# Fitting an antibody to a surface of small residues and long charged side chains

How do you grip a surface that offers so few large hydrophobic side chains? Our target is a DUF3168 domain-containing protein from Coriobacteriales, and the site is mostly helical, rich in alanine and glycine, and dotted with charges. A binder has to fit against those small residues while accommodating arginine, lysine and carboxylates.

Here is the target: MISLVDAVAGVVKASGVRDVYVCAPSALLCSEPVVVRWRGFTRESRQPDEERGVAELEVLVVRDEDLDAARAASACERALRAASREDLNESLDGVRVLGVDTCPLERVCTDRSGRAVWRVRCLLTVAREM

And here is the starting antibody Fv: VH: QVQLQESGPGLVKPSETLSLTCTVSGFSVNDFAWHWVRQAPGKGLEWLGVIAAEGSTDYNTPFTSRLTISVDTSKNQFSLKLSSVTAADTAVYYCARSPIFGIGHWGQGTLVTVSS VL: EIVLTQSPDFQSVTPKEKVTITCRASQSVGSYLHWYQQKPDQSPKLLIKHASILASGIPSRFSGSGSGTDFTLTINSLEAEDAATYYCQQDKSTEYTFGQGTKLEIK

Structure prediction before any mutation:
């Protein structure tokens, strides 16, 4: 059984991008990491046997060169949009992904080491069994 | 429905270039990473390399000087070229897609024999 | 390079018995360890992904466990069709590697 964050990291890895880390703050110290982390959950409805809401995750892409970061972030976004709900859901237990949306790619900053930081925000509509 | 089909010559002469193509249906070749894996007769699986959705490649170390993996988006195909082949390169060659974890969708495999 | 060593190389087993195959990594791969089944003249088939998750369509008699460097594939109550070669594979590093394989035969 894996978490939603692990499933999203799996999709990111399926794009072929390297150095993918899950919820690991120290990963940003690595040379050119991709970090998948949890940002929050908003409950939208709750039934006796099911809770629905939106999970927000983010994919941070750090590369030495800005164009490399943008290309890798775009590949992550395309993989997230192309991922079938069936592929995501086969790895989850007790949670079902109903939809996957991405926000527009975002250049976040240039860090203190001069590396480019880009972000893909991923919104997953989910149903959780109660 | 996802299908992967290897194609190319079954016989290659020593010192020449082995060239294979994998035709993909069901997905865009631009959306995922794609692998080549081979298996010499009676031996285990050997990972050759991958081409990522953004176009970068990683090759197994013994092959870095001889191996090229590329994509043709207009035909929804990716290809393998292995130069300077010897009899040791005789194997079944598989193309495959990365699922969320591991290497999931595999082609049927094609035997390539290196012989004069 | 992360070397994966499987044990045993070969095992002859009786139907309905429990079978255990191990895979040891030369350095930690976390849970990035996958198991494949390959029958003669067939493509490999993903069995267990991410150490312990059954792939789609795989019977529940198969299970995986472990993390870090030591991993186990278990077949509870072996069936005749389970005669095959089993491989572990890691994708923690950029250079993917397979174990050498474990061949199971029916007595």
């Amino acid at each position: 059984m894996i978490s939603l964050v692990d499933a999203v990291a799996g999709v990111v890895k399926a794009s072929g991008v390297r150095d993918v880390y899950v919820c690991a703050p120290s990963a940003l110290l690595c040379s050119e990491p991709v970090v998948v982390r949890w940002r929050g959950f908003t409950r939208e409805s709750r039934q006796p046997d099911e809770e629905r809401g939106v999970a927000e995750l983010e994919v941070l892409v750090v590369r030495d060169e800005d164009l490399d970061a943008a290309r890798a972030a775009s590949a992550c976004e395309r993989a997230l949009r192309a991922a079938s709900r069936e592929d995501l859901n086969e790895s989850l237990d007790g949670v079902r992904v109903l939809g996957v949306d991405t926000c527009p790619l975002e250049r976040v900053c240039t860090d203190r080491s001069g590396r480019a930081v880009w972000r893909v925000r991923c919104l997953l509509t989910v149903a959780r069994e109660m | 429905q996802v299908q992967l089909q290897e194609s190319g010559p079954g016989l290659v002469k020593p010192s020449e270039t082995l060239s294979l193509t994998c035709t993909v249906s069901g997905f865009s070749v631009n959306d995922f990473a794609w692998h080549w894996v081979r298996q010499a007769p009676g031996k285990g699986l050997e990972w050759l390399g991958v081409i990522a959705a953004e176009g970068s490649t990683d090759y197994n170390t013994p092959f870095t000087s001889r191996l090229t993996i590329s994509v043709d988006t207009s035909k929804n195909q990716f290809s393998l070229k292995l130069s300077s082949v010897t009899a040791a390169d005789t194997a079944v060659y598989y193309c495959a897609r990365s699922p969320i974890f591991g290497i999931g969708h595999w082609g049927q495999g094609t035997l390539v024999t290196v012989s004069s | 390079e992360i070397v994966l060593t499987q044990s045993p190389d070969f095992q002859s087993v009786t139907p309905k018995e429990k079978v255990t195959i191990t895979c040891r990594a030369s350095q930690s791969v976390g849970s990035y360890l996958h198991w494949y089944q390959q029958k003669p003249d067939q493509s490999p088939k993903l069995l267990i992904k991410h150490a312990s998750i059954l792939a789609s369509g795989i019977p529940s008699r198969f299970s995986g466990s472990g993390s870090g460097t030591d991993f186990t594939l278990t077949i509870n109550s072996l069936e005749a069709e389970d005669a095959a070669t089993y491989y572990c594979q890691q994708d923690k590093s950029t250079e993917y590697t397979f174990g050498q394989g474990t061949k199971l035969e029916i007595k």

Numbering runs sequentially along each chain. Binder residues always carry VH or VL, and all others belong to the target. Every structure and every effect on binding here comes from computation, with no experiment behind it. Each round starts from the running best.

## Round 1: VH I100F

The interface after VH I100F is plausibly as stable as before, by prediction. The isoleucine, in CDR-H3, rests against target G10, V11 and D87. Phenylalanine also reaches A83 and L88, but VL K49 stops packing against E90. The extra bulk brings no net gain, so we keep the starting design.

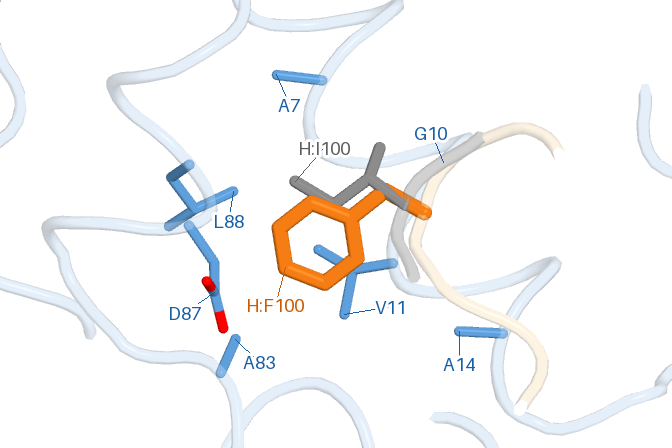
VH I100F is shown near target G10, V11, A83, D87 and L88, with the old side chain gray, the new one orange and target residues blue. These views use one predicted model apiece and draw its polar contacts as dashes; the text counts only contacts that most of the models share.

## Round 2: VH P99A

With VH P99A, the predicted association seems to improve greatly, and this becomes the running best. Both proline and alanine only graze G10 and A14, so direct contact doesn't explain it. Perhaps removing the proline ring lets CDR-H3 settle differently. Elsewhere, VH I100 reaches A7, and VH S56 and VH D58 gain contacts with R18, while VH F32 loses A82 and VL K49 loses its salt bridge to E90.

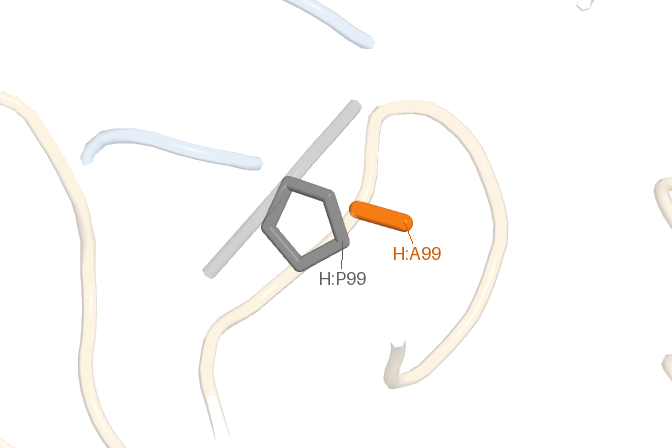
VH P99A is shown with no target residue close enough to draw.

## Round 3: VH F32Y/F101N

The VH F32Y/F101N variant is predicted to be far less able to bind, and we drop it. Beforehand, VH F32 brushes A14 and S15, while VH F101 lies against D6 and S91. The variant cannot be placed reliably on the target. The cost could come from the added hydroxyl, the lost aromatic ring, or both.

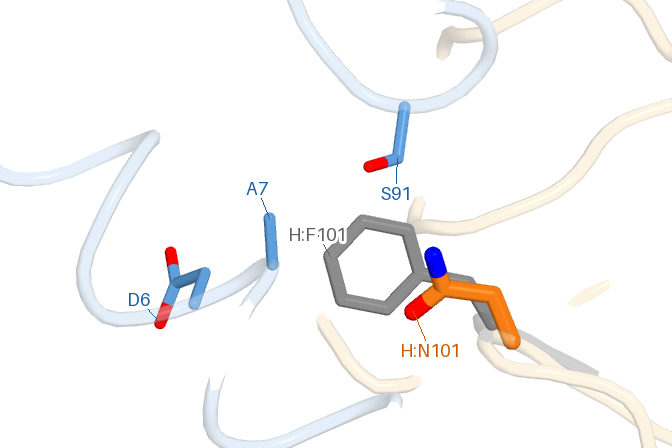
VH F101N is shown with target D6, A7 and S91.

## Round 4: VH E54D / VL E95L

VH E54D / VL E95L makes predicted binding stronger, and both substitutions carry forward. VH E54 hardly reaches R18, whereas the shorter aspartate sits against R71 and A72. Next door, VH A53 gains contact with A75 and a backbone hydrogen bond to R78, and VH F32 regains A82. Some contacts with R18 go, as does the salt bridge from VH R97 to D87.

VL position 95 makes no lasting target contact either way. A closer fit of CDR-H2 is therefore a plausible explanation, though neither substitution is tested alone.

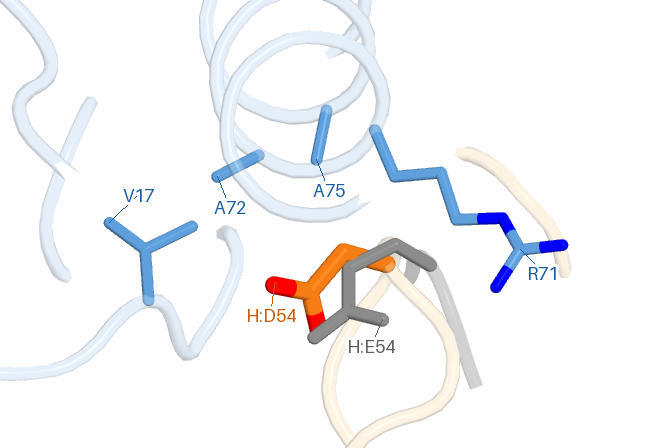
VH E54D is shown near target R71, A72 and A75, with the old binder laid onto the new pose.

## Round 5: VH A33N / VL A55R

The modelled interface after VH A33N / VL A55R is plausibly far less stable, so the running best stands. VH A33 forms a backbone-to-backbone hydrogen bond with A14, and VL A55 just skims E90. A larger side chain might crowd that close backbone approach, but with paired substitutions and no trustworthy structure, we cannot assign the blame.

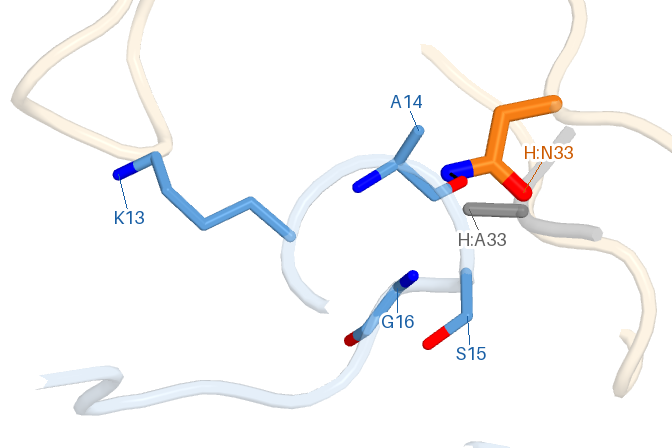
VH A33N is shown with target K13, A14, S15 and G16.

## Round 6: VH A52G/I100V

With VH A52G/I100V, the computed association seems to deteriorate, and we keep neither. VH A52 nestles against G16, while glycine, lacking the methyl group, makes only glancing contact. Valine at VH position 100 retains G10 and V11 but gives up D87 and L88. Both substitutions remove packing, so either could contribute.

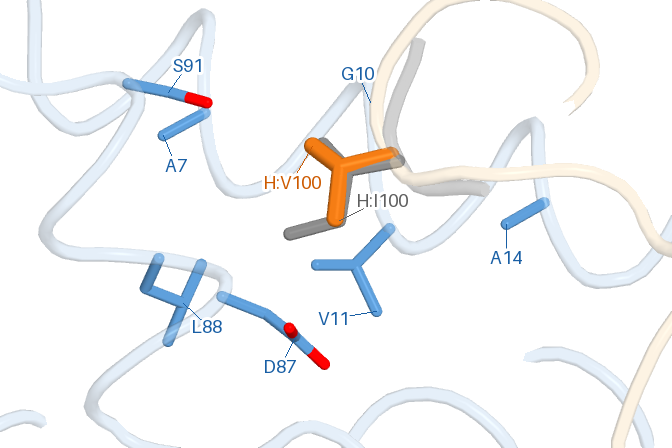
VH I100V is shown with target G10, V11, D87 and L88.

## Round 7: VH A33K/A53K

The VH A33K/A53K variant is expected to be far less able to bind, and is set aside. These alanines pair their backbones with those of A14 and S15, and VH A53 also contacts A75 and R78. No dependable pose emerges with the lysines. They probably lack room, and positive charge near K13 and R78 may add repulsion.

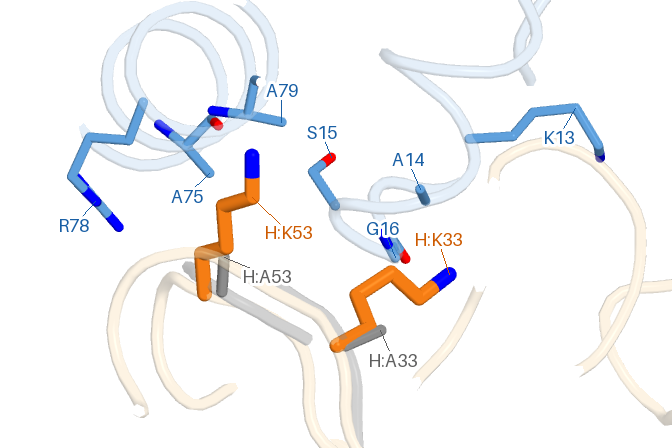
VH A33K/A53K is laid onto the earlier design's pose, near target K13, A14, S15, A75 and R78.

## Round 8: VH S98N / VL K92Y

VH S98N / VL K92Y makes predicted binding weaker, so neither stays. Asparagine meets A14 just as serine does, and the tyrosine only brushes K13, where the lysine has no steady contact. VH D31 loses its contact with A82, but these changes offer no clear explanation.

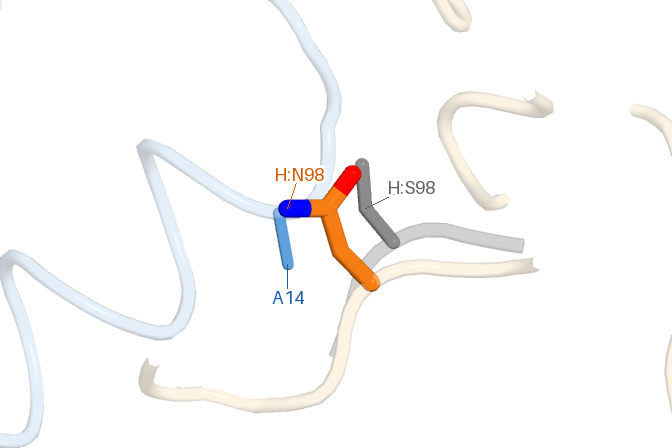
VH S98N is shown beside target A14.

## Round 9: VH A99F/F101N

The interface after VH A99F/F101N is predicted to be far less stable, and we discard the pair. In the running best, VH A99 sits just off G10 and A14, and VH F101 covers I2 and G10. The variant has no reliable pose. Both variants containing VH F101N fare badly, which casts suspicion on it, although a bulky ring at VH position 99 could also disrupt the loop.

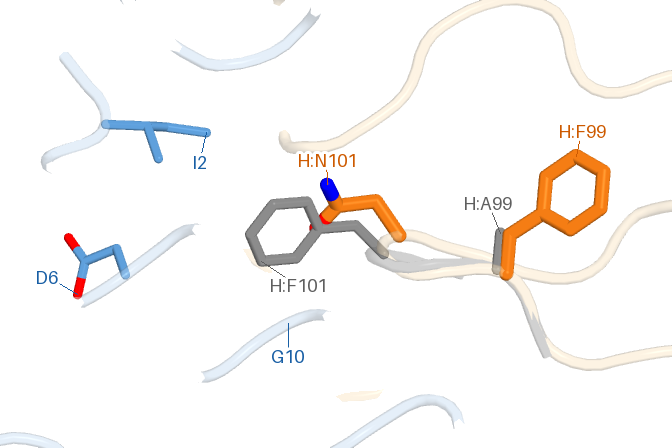
VH A99F/F101N is shown with target I2, D6 and G10.

## Round 10: VH A52L/S98T

With VH A52L/S98T, the modelled association seems to hold. Leucine keeps G16 and extends to R18, while threonine stays against A14. The binder shifts, gaining hydrogen bonds from VH A53 to G16 and from VH S56 to R18, but VH N30 and VH D31 let go of R78. It looks like an even trade, and the running best is unchanged.

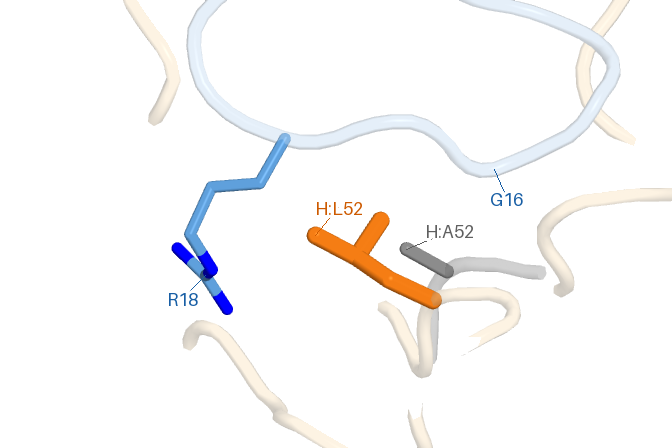
VH A52L is shown near target G16 and R18, with the old binder laid onto the new pose.

## Round 11: VH I100V

The VH I100V variant is predicted to be just as able to bind, so isoleucine stays. Valine keeps G10, V11 and D87, and losing L88 appears to cost little. Now think back to round 6. Since valine alone is tolerated, that setback points to VH A52G, by itself or in combination.

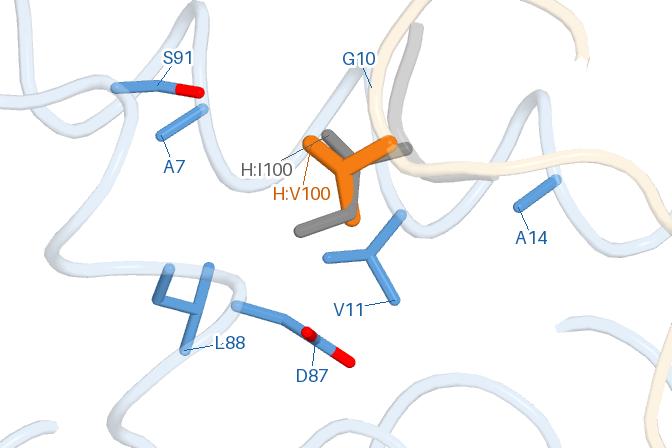
VH I100V is shown among target G10, V11, D87 and L88.

## Round 12: VH N30P/S98G

VH N30P/S98G makes computed binding much weaker, and is not kept. Proline preserves the backbone hydrogen bond to R78, but glycine nearly loses touch with A14. VH F101 also comes off G10, and VH D31 trades A82 for packing against R78. Stiffening one loop while loosening another may distort the fit, though we cannot separate the effects.

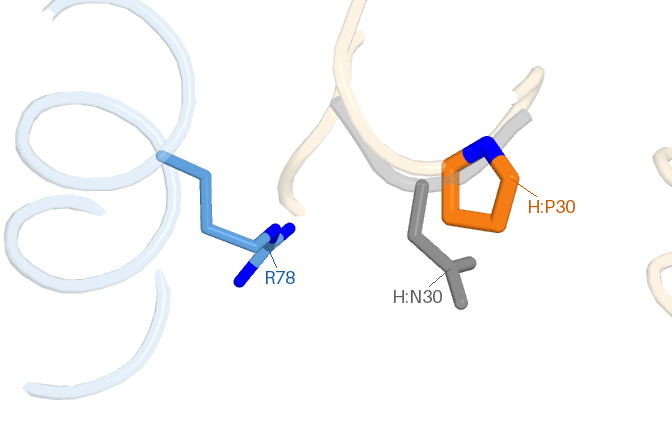
VH N30P is shown beside target R78.

## Round 13: VL L54F

The modelled interface after VL L54F is plausibly as stable as before, and we keep leucine. Either side chain only grazes E90, so the ring presumably has little to bury against the target. New contacts from VH F32 to A79 and from VL H50 to I2 bring no evident benefit.

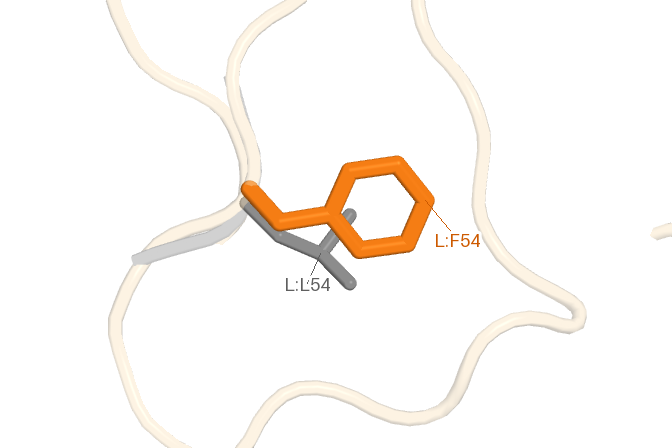
VL L54F is shown with no target residue near enough to draw.

## Round 14: VH F101L

With VH F101L, the predicted association seems to deteriorate, so phenylalanine remains. Its ring lies against I2 and G10, whereas leucine only skims I2 and S91. This single substitution suggests that hydrophobicity alone is insufficient. A broad, flat ring may better cover a helix where glycine leaves the backbone exposed.

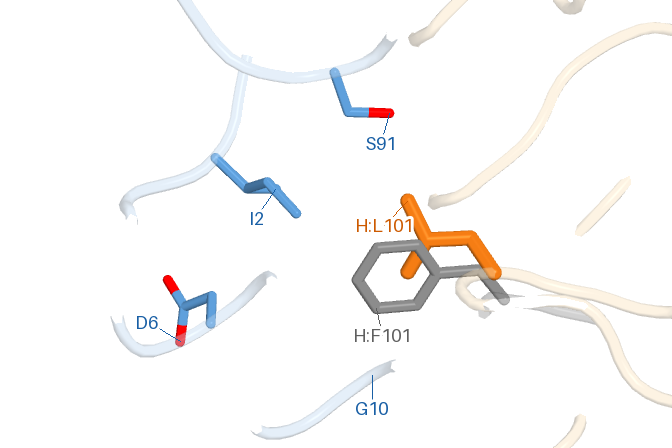
VH F101L is shown with target I2, D6, G10 and S91.

## Round 15: VL T94D

The VL T94D variant is expected to bind just as well, leaving the running best in place. Like threonine, aspartate rests against R18 without forming a salt bridge. It adds a hydrogen bond to the backbone of D19, but also approaches that residue's negative charge. Attraction and repulsion may cancel.

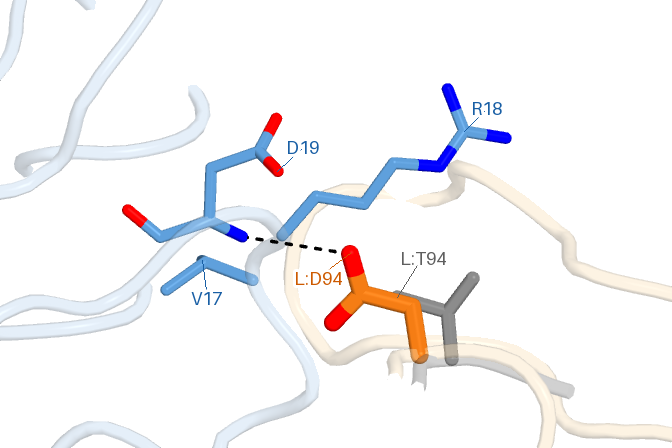
VL T94D is shown with target V17, R18 and D19.

## Round 16: VH I100N / VL Y32E

VH I100N / VL Y32E makes predicted binding stronger, and the pair joins the running best. Where VL Y32 simply leans on K13, glutamate forms a salt bridge, although the backbone hydrogen bond from VL D91 to K13 disappears. Asparagine keeps G10 and V11 while releasing D87 and L88. The charge pairing is an appealing explanation, but neither substitution is isolated.

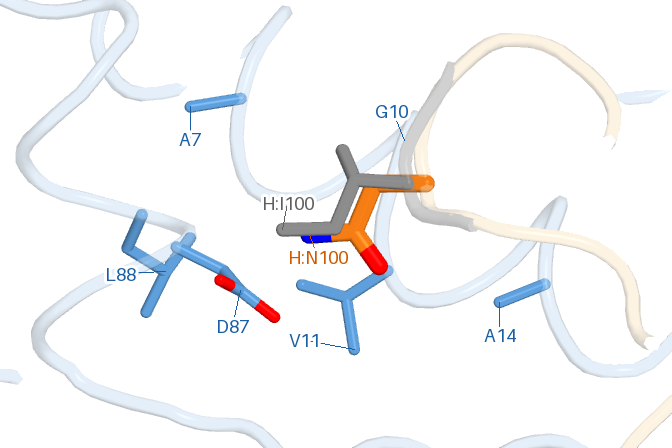
VH I100N is shown with target G10, V11, D87 and L88.

## Round 17: VH N30D/N100S

The computed interface after VH N30D/N100S is plausibly less stable, and we keep both asparagines. Aspartate maintains the backbone hydrogen bond to R78 without adding a salt bridge. Serine still meets G10 but loses V11. It may be too short, though the aspartate could share responsibility.

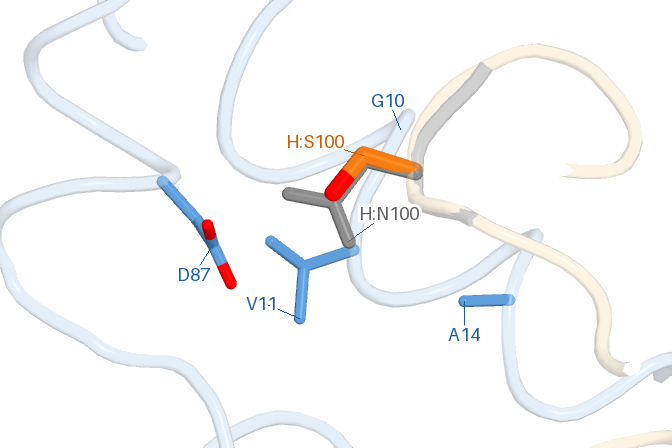
VH N100S is shown with target G10, V11, A14 and D87.

## What this target asks of a binder

The best design overall carries VH E54D/P99A/I100N and VL Y32E/E95L, and is predicted to bind far better than the start, with a confidently modelled interface.

Here is its sequence: VH: QVQLQESGPGLVKPSETLSLTCTVSGFSVNDFAWHWVRQAPGKGLEWLGVIAADGSTDYNTPFTSRLTISVDTSKNQFSLKLSSVTAADTAVYYCARSANFGIGHWGQGTLVTVSS VL: EIVLTQSPDFQSVTPKEKVTITCRASQSVGSELHWYQQKPDQSPKLLIKHASILASGIPSRFSGSGSGTDFTLTINSLEAEDAATYYCQQDKSTLYTFGQGTKLEIK

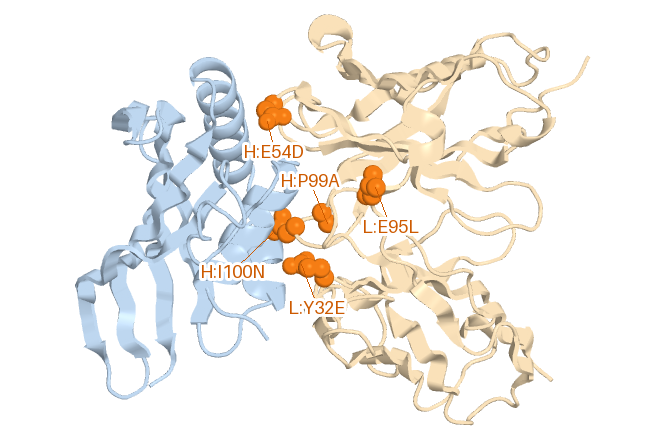
The final complex shows the target in pale blue and the binder in pale orange, with side chains that differ from the start as orange spheres.

The predictions favor a close backbone approach to A14 and S15, with small alanines at VH positions 33 and 53, and some side chain at VH position 52 to cover G16. In CDR-H3, they favor serine at VH position 98, with threonine apparently tolerated, alanine over proline at VH position 99, and phenylalanine at VH position 101 against I2 and G10. VH position 100 is more forgiving, and its tolerated side chains all reach both G10 and V11.

Around that center, the favored design matches charges: VL E32 with K13, VH D31 with R78, VH D58 with R18, and VL K49 with E90. It also fits a short aspartate at VH position 54 against R71 and A72.

As for what to avoid, the clearest predicted warnings are proline at VH position 99 and losing the ring of VH F101. Paired substitutions also argue, less directly, against bulk where the backbones meet and against glycine at VH positions 52 and 98.